A leucine on the surface of phosphoribosyl-ATP pyrophosphatase from Cutibacterium acnes offers a binder both a nonpolar side chain to pack against and a backbone open to hydrogen bonding. It lies in a site made of helices and a short loop, the target here for a nanobody. All structures are computed, and each outcome reflects a prediction about the interface, with no affinity measured.

Target sequence: MSKTFEELFAELAIKSQTRPAGSGTVEELDRGVHAIGKKIVEEASEVWMAAEHEGNERLAEEICQEIYHLQVMMIKQGLSLDDVYKHL

Starting nanobody: QVQLQESGGGLVQPGGSLRLSCAASGLTSSNMVLGWFRQAPGKEREFVAMILWGGSATDYADSVKGRFTISRDNGKNTVYLQMDSLKPEDTAVYYCAALESVTPGYRNPELYSSWGQGTQVTVSS

This is the structural model for those sequences.
Amino acid sequence: MSKTFEELFAELAIKSQTRPAGSGTVEELDRGVHAIGKKIVEEASEVWMAAEHEGNERLAEEICQEIYHLQVMMIKQGLSLDDVYKHL
Amino acid sequence: QVQLQESGGGLVQPGGSLRLSCAASGLTSSNMVLGWFRQAPGKEREFVAMILWGGSATDYADSVKGRFTISRDNGKNTVYLQMDSLKPEDTAVYYCAALESVTPGYRNPELYSSWGQGTQVTVSS
Repeated sequence: MSKTFEELFAELAIKSQTRPAGSGTVEELDRGVHAIGKKIVEEASEVWMAAEHEGNERLAEEICQEIYHLQVMMIKQGLSLDDVYKHL
Repeated sequence: QVQLQESGGGLVQPGGSLRLSCAASGLTSSNMVLGWFRQAPGKEREFVAMILWGGSATDYADSVKGRFTISRDNGKNTVYLQMDSLKPEDTAVYYCAALESVTPGYRNPELYSSWGQGTQVTVSS
């Protein structure tokens, strides 16, 4: 069973509060907006290259990574899902 | 419109168990949060537990972790709080609440927009 966007976001929100040891999410959150932003930009380029050259399975994997880092930014800044969804 | 009603409170001896129920209606989104809060006399409401309405993500206050379990009935819009190994310190009015969209602030009662009327839990010998 695959996670939905909403399930992943809830899990990241919980990690931000419970702060389990060894969590890459917590480490990225603690590094801050600049570091998170760099990951978002890096992953955007991977999505682009995957779409151009690497096929749809790889593209889907890169899109999932981009979604993850966007959600980490949302968590860092204290956004709810609806804060973003209202702009769709 | 979200409507919430708690039930299952009562008087129990230390070490005992209770199961609270929250009947919920008007939930429109899988990203909503159902939370339990409690308020003892003279104290502020404090976070107890939460569950994502459209999934299984949960969290607990440190003071109840390992003793309380939040769960949801898939066939009914009902959320439960199983309270085991109850202590006198658990004596409070317990409230069920709904947060319209999950956020890192889910432990903060001020972000919850819908509340039940509360159910009294008293742990006393």

Numbering is sequential along each chain, without an antibody scheme. The leucine is target Leu81. In the starting model, the binder's CDR3 meets it through Ser101 and Val102, follows the target loop with Thr103 and Pro104, and reaches target Ala13, Ile14 and Gln17 with Tyr106. Binder Met50, Leu52 and Asp59 in CDR2 lie against that same helix, while Asn31 in CDR1 touches target Leu81 and hydrogen bonds to Asp82. Each candidate is made from the best design so far, called the parent, and compared with it.

## Candidate 1: G55K

G55K, in CDR2, is disfavored by the calculation. Binder Gly55 only grazes target Glu7. A lysine might be expected to pair with that acid, but the mutant cannot be placed reliably, so there are no contacts to explain the loss. The starting design remains the parent.

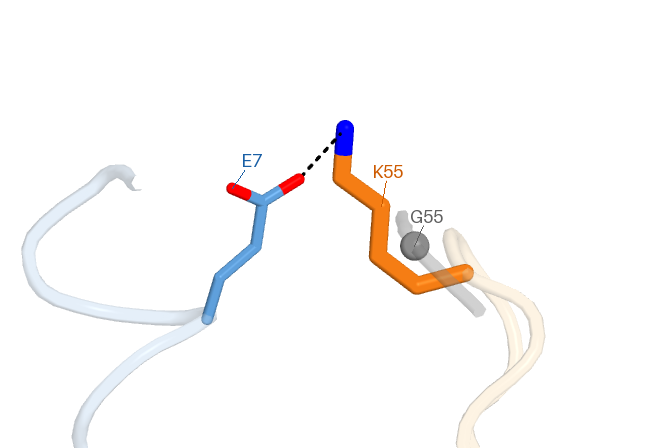
G55K near target Glu7, with the old side chain in gray, the new one in orange and the target in blue. Here and below, any dashes link polar atoms that lie close in one sampled model; the description keeps to bonds found in a majority of the models.

## Candidate 2: S30R

S30R, in CDR1, leaves computed binding about the same. The serine brushes target Glu6, whereas the arginine forms a salt bridge with target Glu7. Exposed charge pairs often repay little more than the cost of shedding water and fixing a flexible side chain, which may be the case here. Ser30 stays.

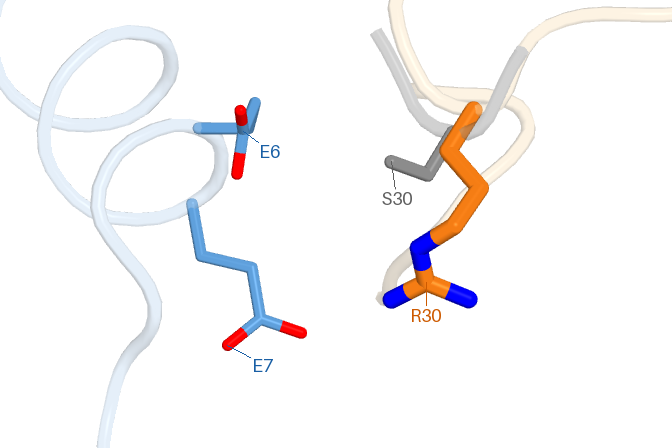
S30R with target Glu6 and Glu7.

## Candidate 3: S101N

For S101N, in CDR3, the predicted effect is negative. The serine hydrogen bonds to the backbone of target Leu81 and Asp82 and rests against Asp82. Asparagine still bonds to Asp82 but gives up the backbone interactions.

Elsewhere, binder Asn31 loses its bond to target Asp82, binder Leu52 leaves Glu7, and binder Asp59 slides from Ile14 to Thr18, although binder Pro104 gains contact with Ala13 and Gln17. A short hydroxyl probably fits against the target backbone where a longer amide cannot. The mutation is dropped.

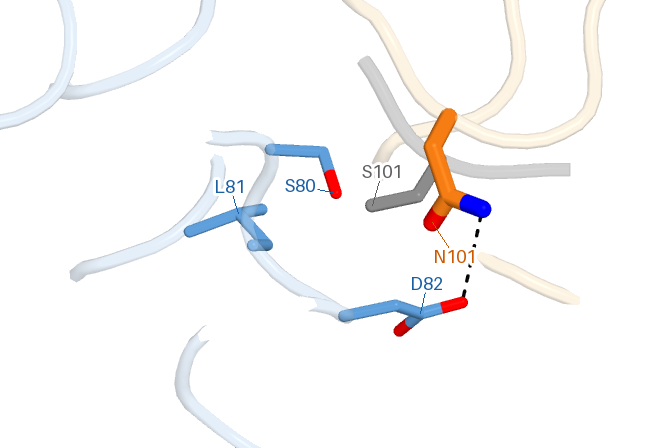
S101N beside target Ser80, Leu81 and Asp82.

## Candidate 4: Y106I

Y106I, in CDR3, is neutral in the calculation. The tyrosine lies across target Ala13, Ile14 and Gln17. Isoleucine packs against Ile14 alone, but its backbone hydrogen bonds to Gln17, and neighboring binder Arg107 adds packing and a backbone bond there too. Meanwhile, binder Pro104 loses its bond to Gln17 and binder Leu52 parts from target Ala10. Gains and losses appear to cancel, and the parent keeps Tyr106.

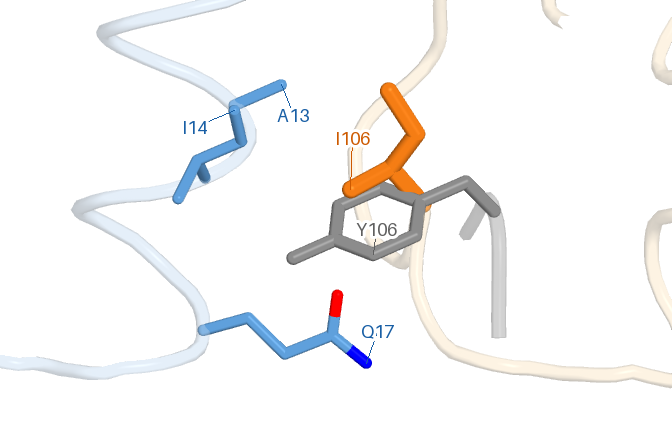
Y106I against target Ala13, Ile14 and Gln17.

## Candidate 5: E100A

With E100A, in CDR3, computed binding is essentially unchanged. Glutamate and alanine both make only marginal contact with target Asp82. Removing an acid near another acid could relieve repulsion, but any such relief seems too small to matter. The parent stands.

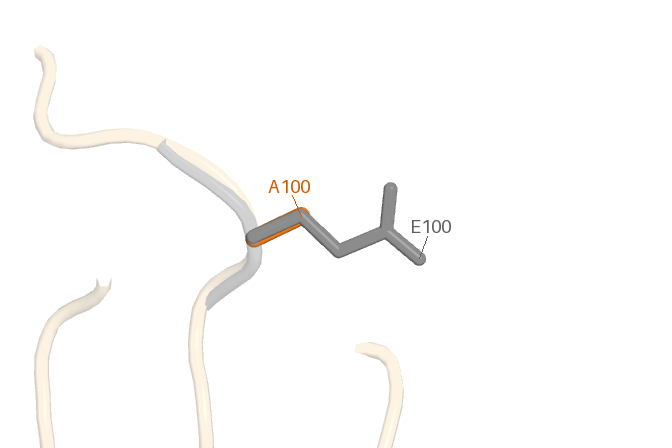
E100A, with no target residue close enough to be drawn.

## Candidate 6: T58A

T58A, in CDR2, is favored by the calculation. The old and new residues both just skim target Ile14, so the contacts do not explain the gain. Removing a branched side chain might help this part of the binder settle, though that is conjecture. This candidate becomes the parent.

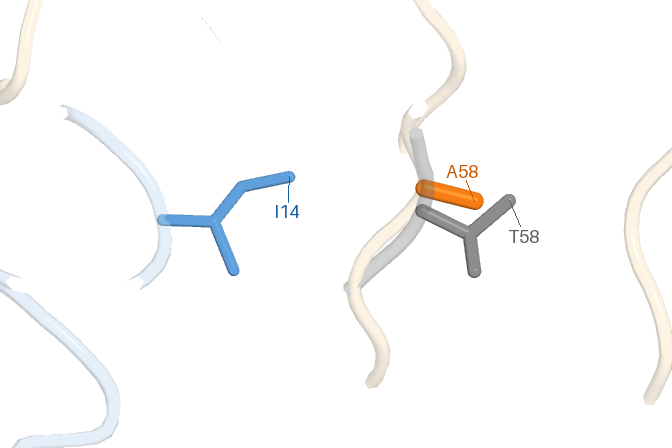
T58A near target Ile14.

## Candidate 7: P104A

The predicted effect of P104A, in CDR3, is neutral. Alanine preserves the backbone hydrogen bond to target Gln17 but lacks the proline ring's packing against target Ile75 and Gly78. Binder Thr103 gains a hydrogen bond to the backbone of target Leu79, which may compensate. Pro104 is retained.

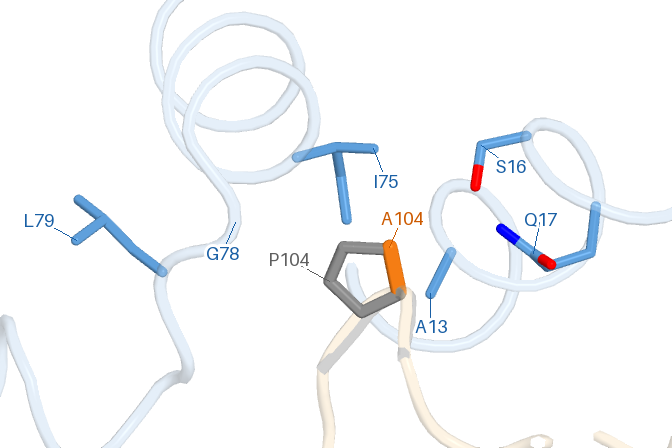
P104A among target residues including Gln17, Ile75, Gly78 and Leu79.

## Candidate 8: V102M

With V102M, in CDR3, computed binding goes up. Valine sits against target Phe9, Ala10 and Leu81. Methionine keeps Phe9, Ala10 and the backbone-to-backbone hydrogen bond with Leu81, but no longer packs against that leucine. Binder Tyr106 also loses touch with target Ala13.

No new contact accounts for the gain. One possibility is that the longer, flexible methionine conforms better to this nonpolar patch than the branched valine does. V102M joins T58A in the parent.

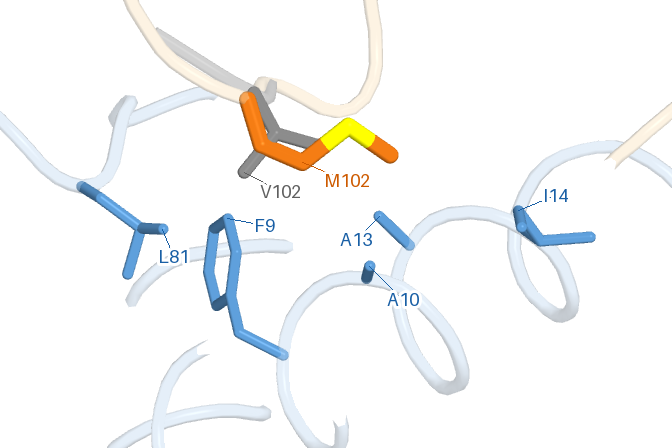
V102M with target Phe9, Ala10, Ala13, Ile14 and Leu81.

## Candidate 9: G55P

G55P, in CDR2, sends computed binding down. Proline packs against target Glu7, which glycine hardly reaches, while binder Asn31 gains contact with target Glu6 and loses its hydrogen bond to Asp82. Since side chains as different as lysine and proline both fare worse, the loop may need a backbone shape, or a lack of bulk, that glycine provides. Gly55 stays.

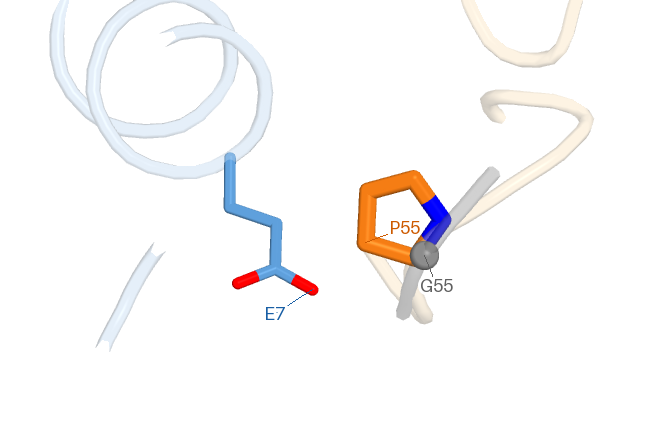
G55P next to target Glu7.

## Candidate 10: L52F

L52F, in CDR2, has a positive predicted effect. In the parent, the leucine packs only against target Ala10. Phenylalanine keeps that contact and extends to target Glu6 and Leu81, spanning the helices of the site.

The binder's CDR3 gains too: Met102 reaches target Ile14, Thr103 hydrogen bonds to the backbone of target Gly78, and Pro104 meets target Ala13. The broad ring plausibly covers surface that leucine leaves open and helps CDR3 seat more closely. The parent now carries L52F/T58A/V102M.

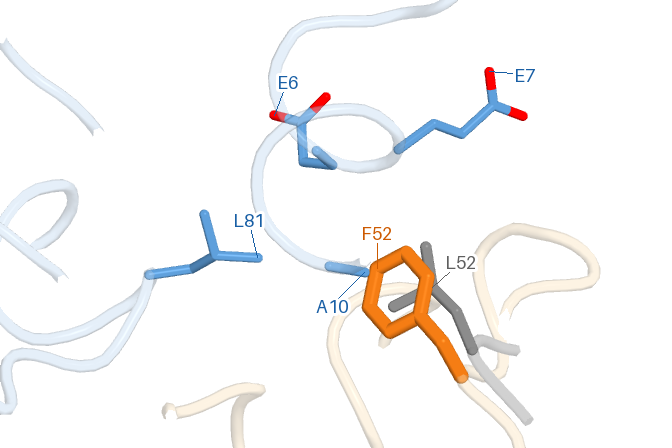
L52F with target Glu6, Glu7, Ala10 and Leu81.

## Candidate 11: G105L

G105L, in CDR3, is neither favored nor disfavored by the calculation. Glycine has no lasting target contact, and leucine merely grazes target Gly78, so the added bulk seems to find little to cover. Hydrogen bonds from binder Asn31 to target Asp82 and from binder Thr103 to Gly78 disappear without an evident net cost. The mutation is not kept.

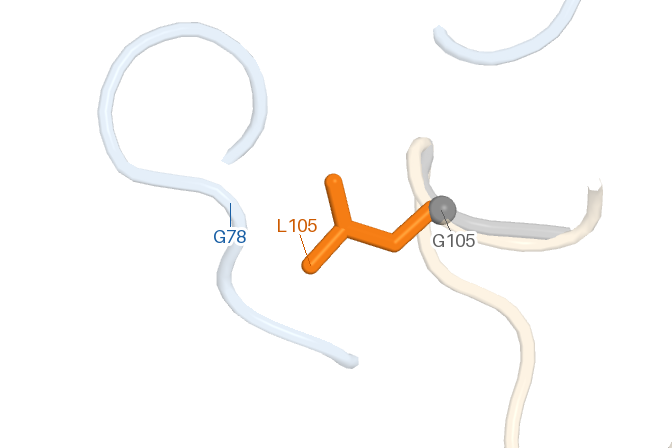
G105L near target Gly78.

## Candidate 12: T103S

After T103S, in CDR3, computed binding holds level. Serine rests on target Ser80 as threonine does, but lacks the hydrogen bond to the Gly78 backbone. Binder Asn31 again loses its bond to target Asp82, and binder Pro104 leaves target Ala13. These interactions appear individually dispensable. The parent keeps Thr103.

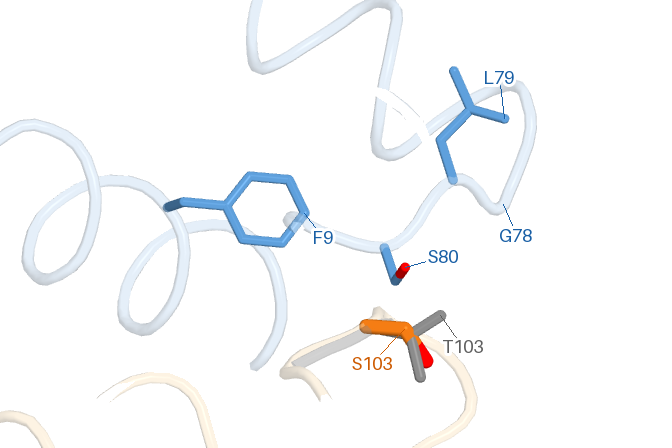
T103S with target Phe9, Gly78, Leu79 and Ser80.

## Candidate 13: S30R

S30R, now on the L52F/T58A/V102M parent, again has a neutral predicted effect. This time neither serine nor arginine holds a contact with the target, and the salt bridge to target Glu7 does not recur. That supports reading the earlier charge pair as incidental. The parent is unchanged.

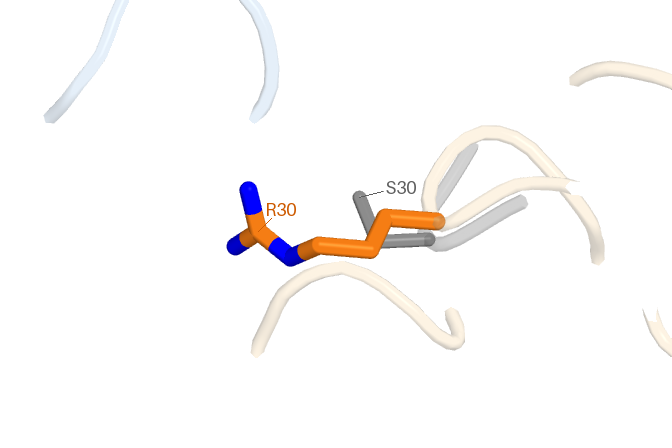
S30R, with no target residue near enough to appear.

## Candidate 14: S56G

S56G, in CDR2, makes no appreciable difference to computed binding. Neither residue engages the target consistently. The bond between binder Asn31 and target Asp82 is lost once more, suggesting that its loss alone does not explain the results for S101N and G55P. Ser56 stays.

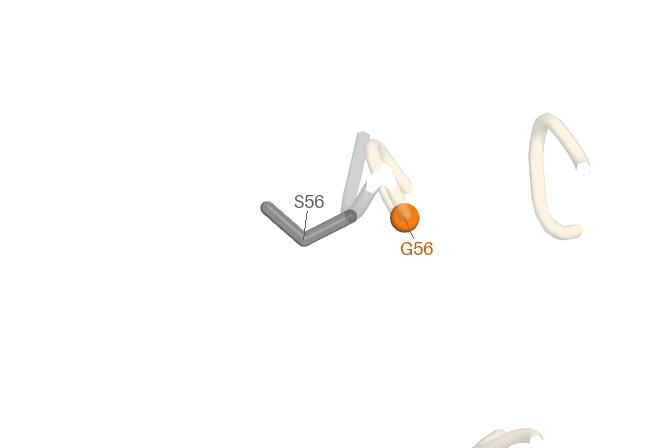
S56G, with no target residue within drawing range.

## Candidate 15: M32Q

For M32Q, in CDR1, the predicted effect is negligible. A polar amide replaces a nonpolar side chain, but neither maintains contact with the target, which probably explains the indifference. The mutation is set aside.

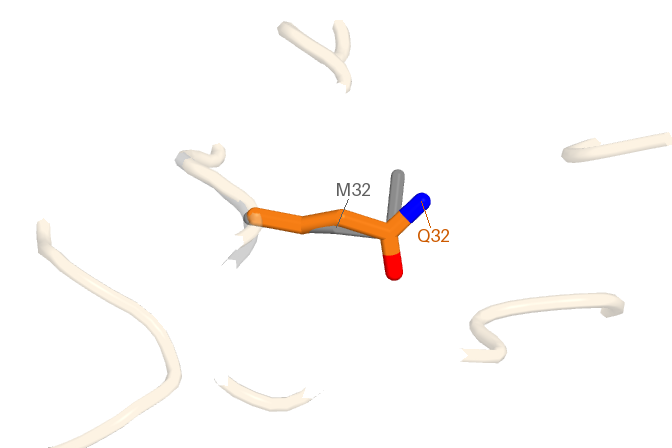
M32Q, with no target residue close enough to show.

## Candidate 16: W53L

W53L, in CDR2, comes out even in the calculation. Although it adjoins binder Phe52, this position makes no persistent target contact as tryptophan or as leucine. A large aromatic residue in a CDR is not necessarily part of the interface. Trp53 remains.

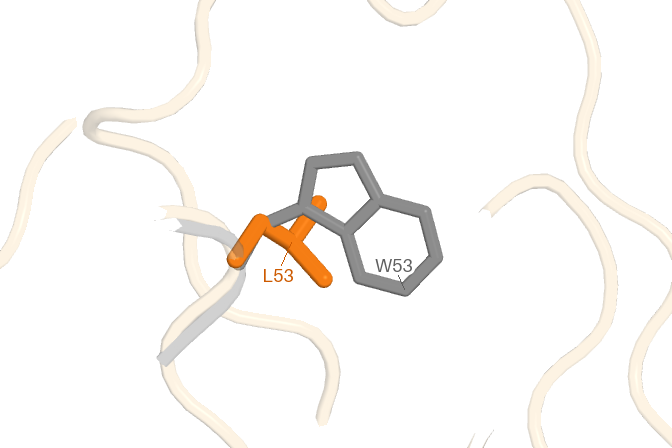
W53L, with no target residue near enough to include.

## Candidate 17: Y106M

With Y106M, in CDR3, computed binding goes down sharply. Methionine packs against target Ile14 and Gln17, just as tyrosine does. Binder Met102 loses its contact with Ile14, while binder Ala57 gains one with target Ala10.

These modest shifts do not explain so large a drop. Nor is an aromatic ring clearly required, since isoleucine is tolerated here on the starting design. Tyrosine and isoleucine may offer a firmer surface than flexible methionine, or the position may be more sensitive in this parent. Tyr106 is kept.

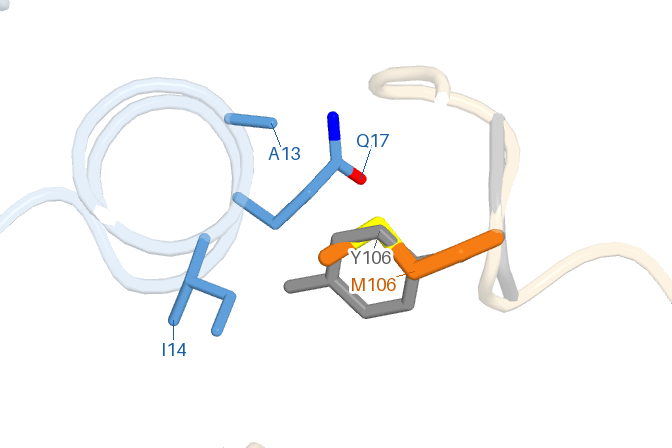
Y106M against target Ala13, Ile14 and Gln17.

## The resulting design

The best design is candidate 10, carrying L52F/T58A/V102M. Its predicted binding is far better than that of the starting nanobody, and its interface is modelled with confidence.

Final sequence: QVQLQESGGGLVQPGGSLRLSCAASGLTSSNMVLGWFRQAPGKEREFVAMIFWGGSAADYADSVKGRFTISRDNGKNTVYLQMDSLKPEDTAVYYCAALESMTPGYRNPELYSSWGQGTQVTVSS

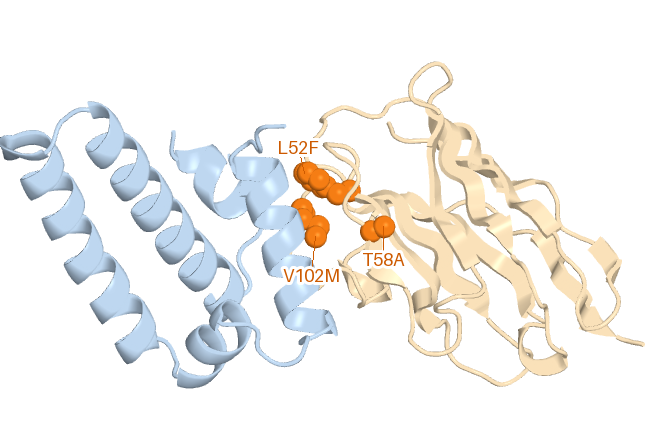
The whole final complex, with the target in pale blue, the binder in pale orange and the L52F/T58A/V102M side chains as orange spheres.

## What the target wants

The predictions favor nonpolar coverage of target Phe9, Ala10, Ile14 and Leu81. On the binder, that means a broad phenylalanine at 52 and a methionine at 102, whose backbone also pairs with Leu81. Binder Met50, Asp59 and Tyr106 complete the packing around target Ile14. Alanine is preferred to threonine at binder position 58, for reasons the contacts leave open.

Among the polar contacts, the calculation favors a small serine at binder position 101, bonded to the backbone of target Leu81 and Asp82. Binder Thr103 and Pro104 line the target loop but tolerate serine and alanine, respectively. The mutations tried at peripheral binder positions 30, 32, 53, 56, 100 and 105 bring no predicted gain, even when a salt bridge forms.

The predictions argue against lysine or proline in place of binder Gly55, asparagine in place of Ser101 and, most strongly, methionine in place of Tyr106.